The target was a carrier domain-containing protein from Actinomycetes.

Target sequence: MSSDVTHTPVGAVTGGIAGEVTLADVLDVVGTILGIEDRVGTFDAATPLFGTLPELDSLAVLELLTALEDRFGITVEDDEVTGGLLETAGTLHEFVRARTR

Starting nanobody, numbered sequentially along the chain: EVQLVESGGGLVKPGGSLRLSCAASGFTISSYHMAWFRQAPGKEREFVSAIIRGGLPYYADSVKGRFTISRDNAKNSLYLQMNSLRAEDTAVYYCAATSKRSVRFIFDLAQDYWGQGTLVTVSS

A model of the two together, with the target as the first chain:
Amino acid sequence: MSSDVTHTPVGAVTGGIAGEVTLADVLDVVGTILGIEDRVGTFDAATPLFGTLPELDSLAVLELLTALEDRFGITVEDDEVTGGLLETAGTLHEFVRARTR
Amino acid sequence: EVQLVESGGGLVKPGGSLRLSCAASGFTISSYHMAWFRQAPGKEREFVSAIIRGGLPYYADSVKGRFTISRDNAKNSLYLQMNSLRAEDTAVYYCAATSKRSVRFIFDLAQDYWGQGTLVTVSS
């Protein structure tokens, strides 16, 4: 249990984590990490990500995945970072959803 | 005993090239994230490049297109080919390794093992 101020285990930061993760939930993190909150509202599952968003460079990919770990309580392992993971908003959403059940 | 030993640093003019090597012993590099970090005088140590267990490379924006990371599993060694060097690349370069699997550790300073560093000076 990672530390915090004085204990509240509960670490149940559970806004939506226990429930089905939506595309919008994932896109909130994308918008925040990349600084494009005003643009992600127009995205859908087919929206291309890596290679199309200039904000999403290789280091931003790692920062985004780390933020998804924190937001959704998942672990993204290094060997899971493949070329298709960030192809579209939908592929990223499916990746996150598959690990939150 | 784990050791990481860097070599290949030196003095080079702007626009020049150097190739850094890191010989690992005590573990198999293909089972680890392997990375290069650097520290310029008076600055914090910063991520340069990494190659994960599956072989995918990552680069800081400041070096992308100029540096190439590679590894040779048979020689248990990591390399950094540095081209088009600039004065801002002057630093001590460190080889690092971690077996931690989360992606956050690819660029984080919490690495399991560090080498001693090799100095690269880019100067007219």

All structures and effects on binding described here were predicted by computation, not measured.

## Round 1: positions 52 and 59

The binder received lysine in place of Ile52, which lay against target Asp78, and asparagine in place of Tyr59, which grazed target Ser58 and Leu59. Predicted affinity decreased, so the starting nanobody remained the working design. No reliable bound arrangement emerged to explain the loss.

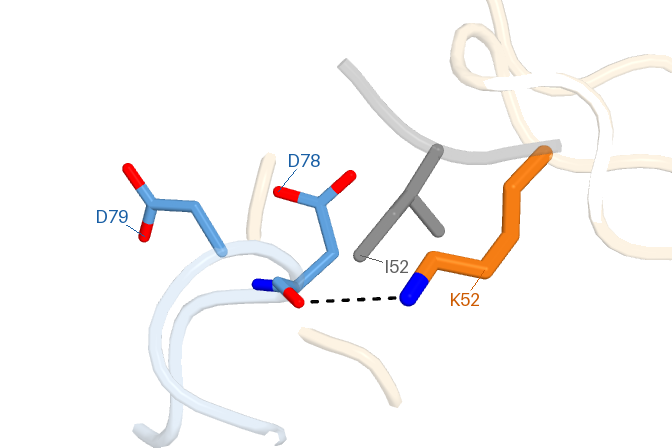
Lysine in place of Ile52 near target Asp78 and Asp79, with the old side chain gray, the new one orange and target residues blue. Dashes in these pictures mark polar contacts in a single prediction; the text counts only contacts that most of the models share.

## Round 2: position 33

Asparagine was put in place of His33, a CDR1 residue resting against target Asp78. The modelled interaction got much stronger, and the variant became the working design. Asn33 formed a hydrogen bond to Asp78, suggesting that its compact amide was better placed than the histidine ring to meet the carboxylate.

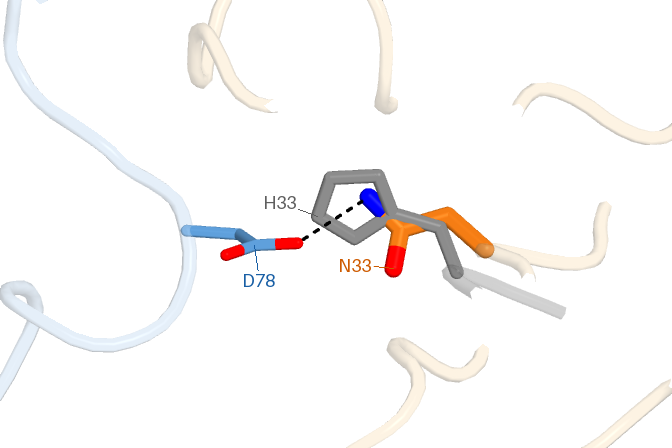
Asparagine in place of His33, beside target Asp78.

## Round 3: position 52

Lysine in place of Ile52, the residue lying against target Asp78, was now tried alone. It was computed to be unfavorable and was dropped. Lys52 kept that contact and hydrogen-bonded to the Asp78 backbone, while binder Val103 also reached Asp78. The lysine formed no salt bridge, so its charge may have lost water without adequate compensation.

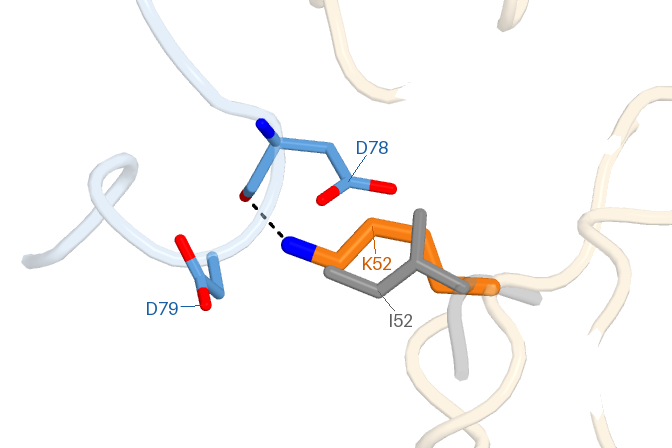
Lysine in place of Ile52, with target Asp78 and Asp79.

## Round 4: position 104

In CDR3, tyrosine went in place of Arg104, which touched target Thr66 and formed salt bridges with Glu69 and Asp70. Predicted affinity decreased sharply, and arginine stayed. The variant could not be placed with confidence, but a neutral ring would presumably be a poor replacement for a positive group serving two acids.

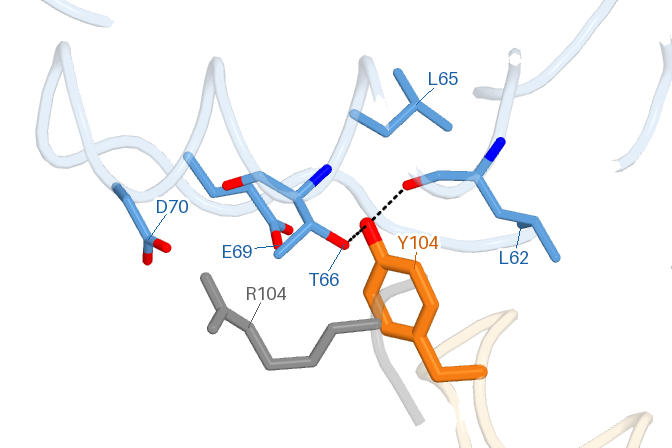
Tyrosine in place of Arg104, near target Thr66, Glu69 and Asp70.

## Round 5: positions 54 and 57

CDR2 took valine in place of Gly54 and threonine in place of Pro57, neither of which had steady contact with the target. The pair was expected to enhance affinity and was carried forward. Val54 brushed target Asp79 and Thr82, and Thr57 just reached target Ser58. Such light contacts explained little; replacing glycine and proline may instead have altered the loop's preferred shape.

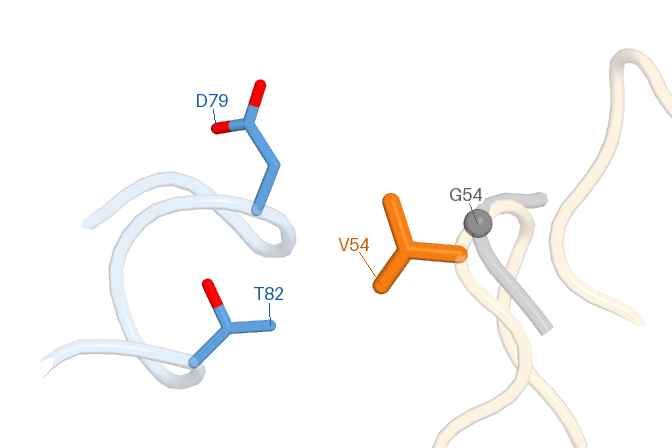
Valine in place of Gly54, near target Asp79 and Thr82.

## Round 6: positions 101 and 107

Glutamine in place of Arg101 came with isoleucine in place of Phe107. The arginine had lain against target Glu77, with salt bridges to Glu77, Asp78 and Asp79 and a backbone hydrogen bond to Asp78. The phenylalanine had covered target Leu59, Leu62 and Glu63.

The combination was predicted to be damaging and was set aside. Gln101 lost the salt bridges, Ile107 only skimmed the two leucines, and binder Tyr59 lost a backbone hydrogen bond to target Ser58. Lost charge and reduced packing were both plausible causes.

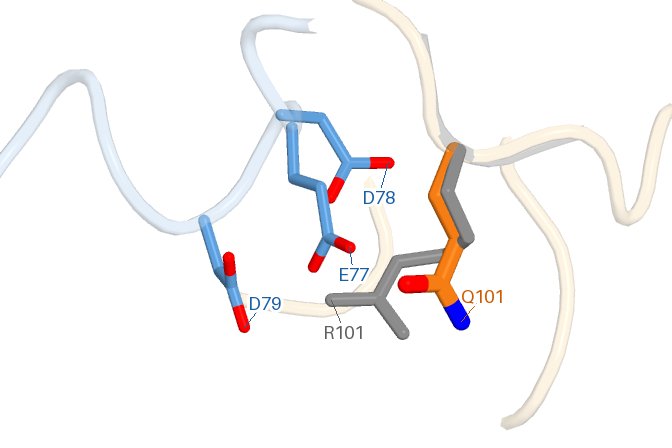
Glutamine in place of Arg101, with target Glu77, Asp78 and Asp79.

## Round 7: positions 56 and 107

This round put asparagine in place of Leu56, which contacted target Thr82, and tryptophan in place of Phe107, which sat over target Leu59, Leu62 and Glu63. Predicted affinity increased, and both entered the working design. Asn56 hardly reached Thr82, whereas Trp107 kept the earlier contacts and added packing and a hydrogen bond with target Thr66. The larger ring, with its NH donor, offered a likely explanation, although it was not tested alone.

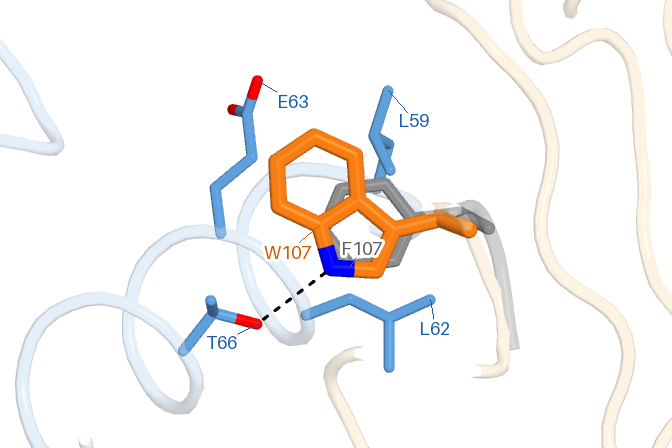
Tryptophan in place of Phe107, with target Leu59, Leu62, Glu63 and Thr66.

## Round 8: positions 102 and 106

Leucine was tried in place of Ser102, a hydrogen-bond partner of target Glu69, with valine in place of Ile106, which leaned on target Leu62. The modelled interaction got much weaker, and neither was kept. No dependable complex was obtained. Losing the serine hydroxyl or shortening the hydrophobic side chain could each have mattered.

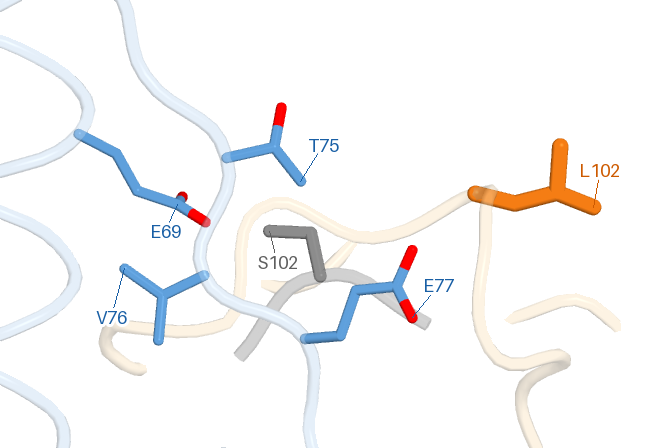
Leucine in place of Ser102, overlaid on the earlier design's pose near target Glu69, Thr75, Val76 and Glu77.

## Round 9: positions 52 and 101

Threonine in place of Ile52 accompanied serine in place of Arg101. By now Ile52 only grazed target Asp78, while Arg101 lay against target Glu77 and bonded backbone to backbone with Asp78. The pair was expected to reduce affinity and was discarded.

Thr52 had no lasting contact, while Ser101 kept the backbone bond and hydrogen-bonded to Glu77. Binder Asn56 gained a hydrogen bond to the backbone of target Val81, but binder Tyr58 left target Ser58. The new polar contacts apparently did not repay the lost packing.

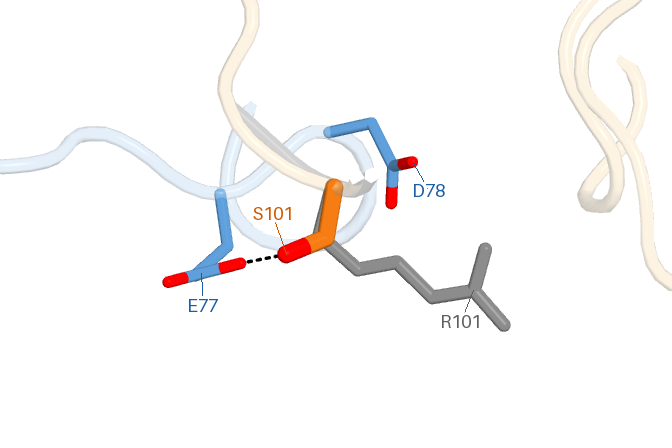
Serine in place of Arg101, beside target Glu77 and Asp78.

## Round 10: positions 101 and 103

Leucine went in place of Arg101, the partner of target Glu77 and Asp78, and isoleucine in place of Val103, which touched target Leu65 and Val76 and shared a backbone hydrogen bond with the latter. Predicted affinity decreased, leaving the working design unchanged. The old contacts survived, and Ile103 also reached target Thr66, Glu69 and Asp78, so the contacts gave no clear reason for the decline.

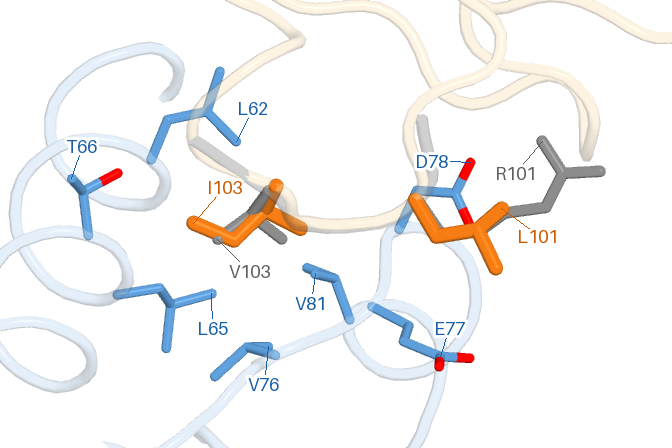
Isoleucine in place of Val103 and leucine in place of Arg101, near target Leu65, Thr66, Val76, Glu77 and Asp78.

## Round 11: positions 106 and 107

The binder took tyrosine in place of Ile106, which met target Leu62, and lysine in place of Trp107, which spanned target Leu59, Leu62, Glu63 and Thr66. This was computed to be highly unfavorable and was not retained. The binding geometry was uncertain, though more polar groups probably suited the leucine patch poorly.

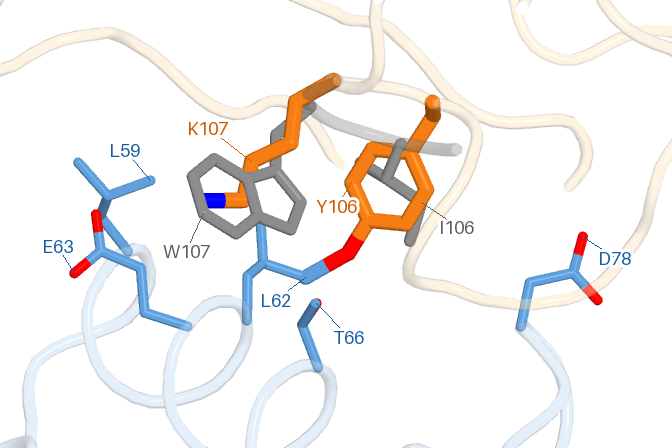
Lysine in place of Trp107 and tyrosine in place of Ile106, near target Leu59, Leu62, Glu63 and Thr66.

## Round 12: positions 56 and 58

Leucine returned in place of Asn56, which brushed target Thr82, alongside phenylalanine in place of Tyr58, which rested on target Ser58 and Leu62. The pair was predicted to be tolerated, with essentially no change, and the working design stood. Leu56 contacted target Val81 and Thr82, and Phe58 preserved the tyrosine's contacts. The hydroxyl seemed dispensable, unless the two substitutions offset each other.

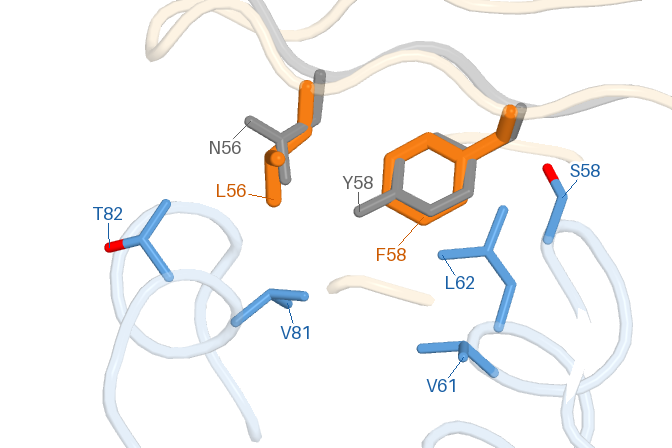
Phenylalanine in place of Tyr58 and leucine in place of Asn56, with target Ser58, Leu62, Val81 and Thr82.

## Round 13: position 58

Threonine alone was put in place of Tyr58, the ring against target Ser58 and Leu62. A large decrease in predicted affinity followed, so tyrosine remained. Thr58 still touched both residues and added target Leu59. A short side chain may have reached the same neighbors while burying far less surface.

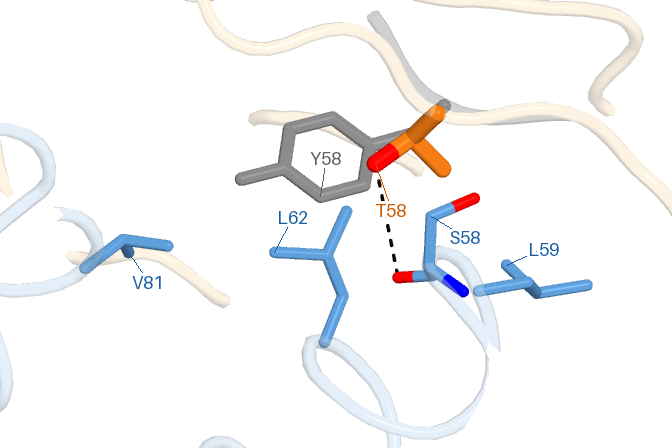
Threonine in place of Tyr58, near target Ser58, Leu59 and Leu62.

## Round 14: positions 58 and 103

Arginine in place of Tyr58 was paired with tryptophan in place of Val103. The tyrosine had contacted target Ser58 and Leu62, and the valine target Leu65 and Val76. The variant was predicted to be severely damaging to binding and was dropped. Without a trustworthy model of the complex, crowding at 103 and charge beside Leu62 remained only possible causes.

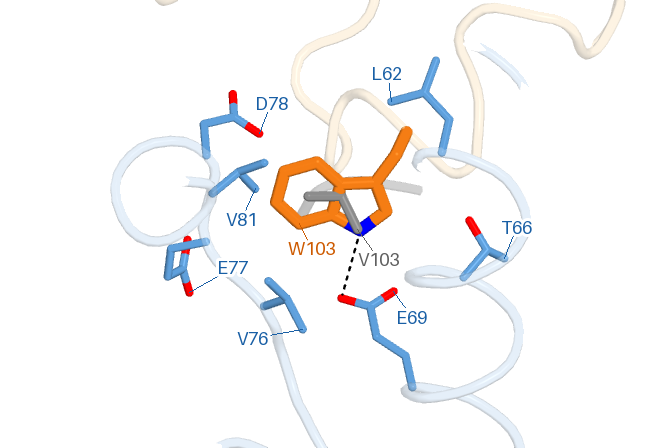
Tryptophan in place of Val103, near target Leu62, Thr66, Glu69 and Val76.

## Round 15: positions 58 and 106

Histidine went in place of Tyr58 and phenylalanine in place of Ile106. Both old residues had touched target Leu62, and the tyrosine also target Ser58. The modelled interaction weakened greatly, and neither was adopted. His58 held only Leu62, Phe106 extended to target Asp78 and Val81, and binder Val103 gained target Glu69. The smaller, polar ring at 58 or the added bulk at 106 may have spoiled the fit.

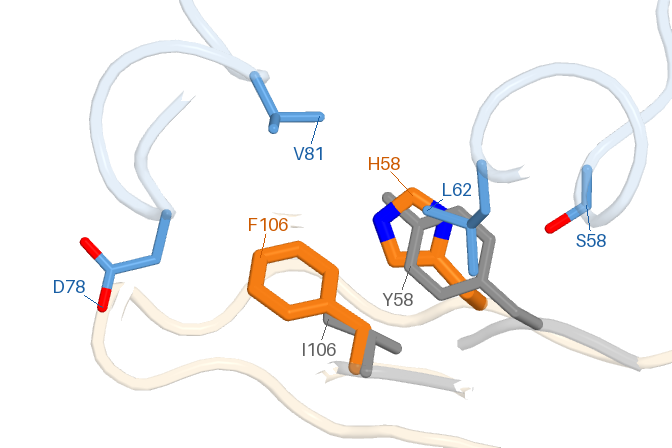
Histidine in place of Tyr58 and phenylalanine in place of Ile106, with target Ser58, Leu62, Asp78 and Val81.

## Round 16: positions 58 and 101

Next came leucine in place of Tyr58, which lay on target Ser58 and Leu62, and lysine in place of Arg101, which engaged target Glu77 and Asp78. These were expected to reduce affinity substantially and were left out. Lys101 reproduced the arginine's contacts, but Leu58 lost Ser58, and binder Lys64 lost its salt bridge to target Asp57. Those losses seemingly outweighed new packing by binder Asn33, Asn56 and Val103.

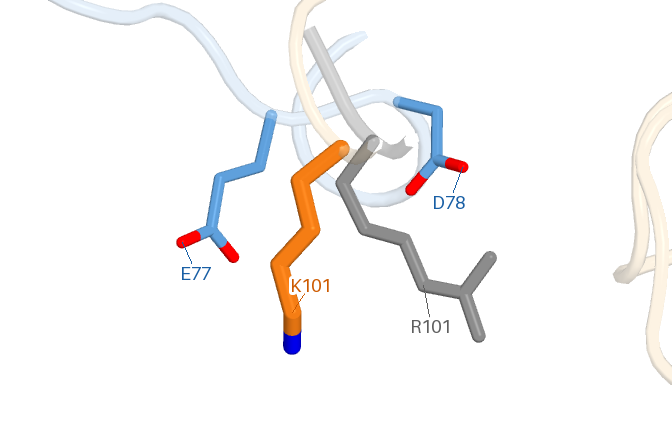
Lysine in place of Arg101, beside target Glu77 and Asp78.

## Round 17: positions 58 and 107

Asparagine was placed instead of Tyr58, the neighbor of target Ser58 and Leu62, with arginine in place of Trp107, which covered target Leu59, Leu62, Glu63 and Thr66. Predicted affinity fell steeply, and both aromatics stayed.

Asn58 kept its neighbors and hydrogen-bonded to the Ser58 backbone, but Arg107 held only the leucines. Binder Val54 settled against target Asp79, while binder Tyr59 lost its backbone bond to Ser58. Removing two rings from the hydrophobic patch was the likely cost.

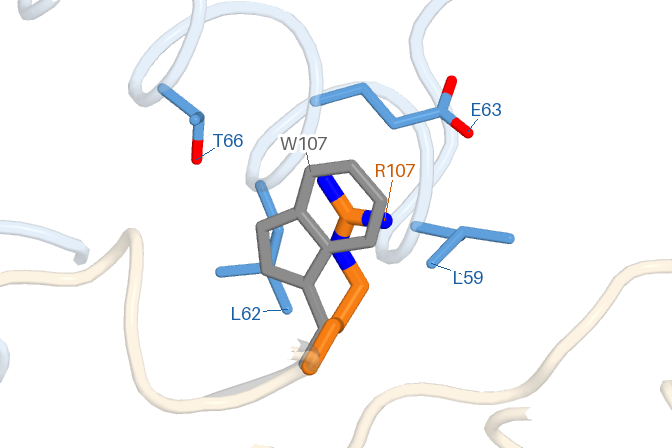
Arginine in place of Trp107, with target Leu59, Leu62, Glu63 and Thr66.

## Round 18: positions 59 and 102

Tryptophan in place of Tyr59, which made a backbone hydrogen bond to target Ser58, joined methionine in place of Ser102, which bonded to target Glu69. The pair was computed to be strongly unfavorable and was discarded.

Trp59 kept its bond, packed against Ser58 and added a backbone bond with target Leu59. Met102 left Glu69 for target Leu62, Asp78 and Val81. Binder Tyr58 lost Ser58 and binder Lys64 its salt bridge, suggesting that the nanobody had shifted into a poorer position.

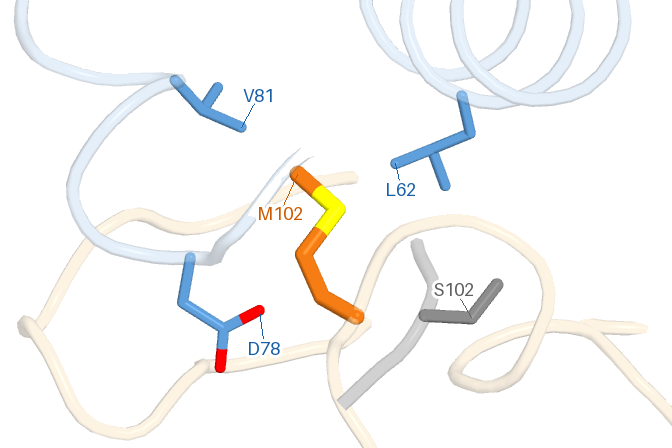
Methionine in place of Ser102 near target Leu62, Asp78 and Val81, with the old binder overlaid on the new pose.

## Round 19: positions 54 and 104

Arginine went in place of Val54, which grazed target Asp79 and Thr82, and glycine in place of Arg104, which touched target Thr66 and bridged Glu69 and Asp70. The modelled interaction got far weaker, and neither was kept. No convincing bound structure emerged, but losing the salt bridges, as in round 4, was a plausible cause.

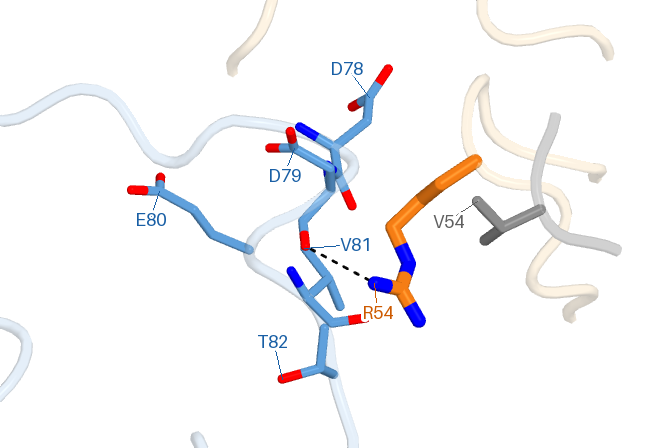
Arginine in place of Val54, near target Asp78, Asp79, Glu80 and Thr82.

## What the predictions favored

The best design came from round 7, with predicted affinity far above the start and a confidently modelled interface. It carried the substituted residues Asn33, Val54, Asn56, Thr57 and Trp107.

Final sequence: EVQLVESGGGLVKPGGSLRLSCAASGFTISSYNMAWFRQAPGKEREFVSAIIRVGNTYYADSVKGRFTISRDNAKNSLYLQMNSLRAEDTAVYYCAATSKRSVRFIWDLAQDYWGQGTLVTVSS

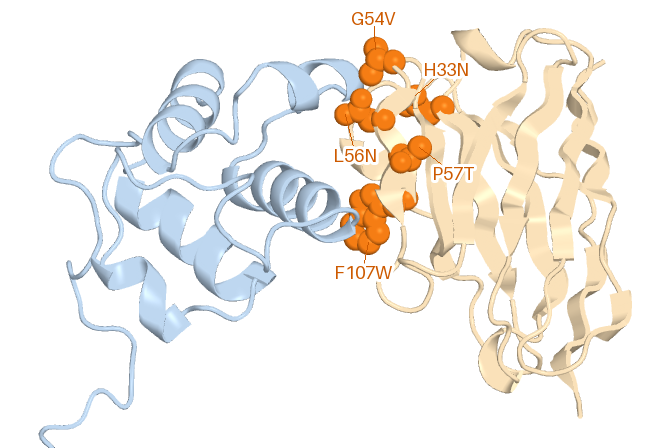
The whole final complex, with the target pale blue, the binder pale orange and side chains differing from the start as orange spheres.

Against the target's acids, the predictions favored well-placed donors and charges on the binder: Asn33 and Arg53 at target Asp78, Ser102 at target Glu69, and Arg104 across target Glu69 and Asp70. Binder Arg101 and the compact Val103 paired with the target backbone at Asp78 and Val76. Around target Leu59 and Leu62, the preference was for hydrophobic cover, with tyrosine or phenylalanine at binder position 58, isoleucine at 106 and tryptophan at 107.

Single substitutions argued against lysine at binder position 52, threonine at 58 and tyrosine at 104. Paired ones, with less certainty, argued against replacing Arg101, enlarging 102, 103 or 106, or putting a positive charge at 107. Extra contacts alone were no guide: the predictions favored keeping the aromatic cover and the partners of the acidic residues together.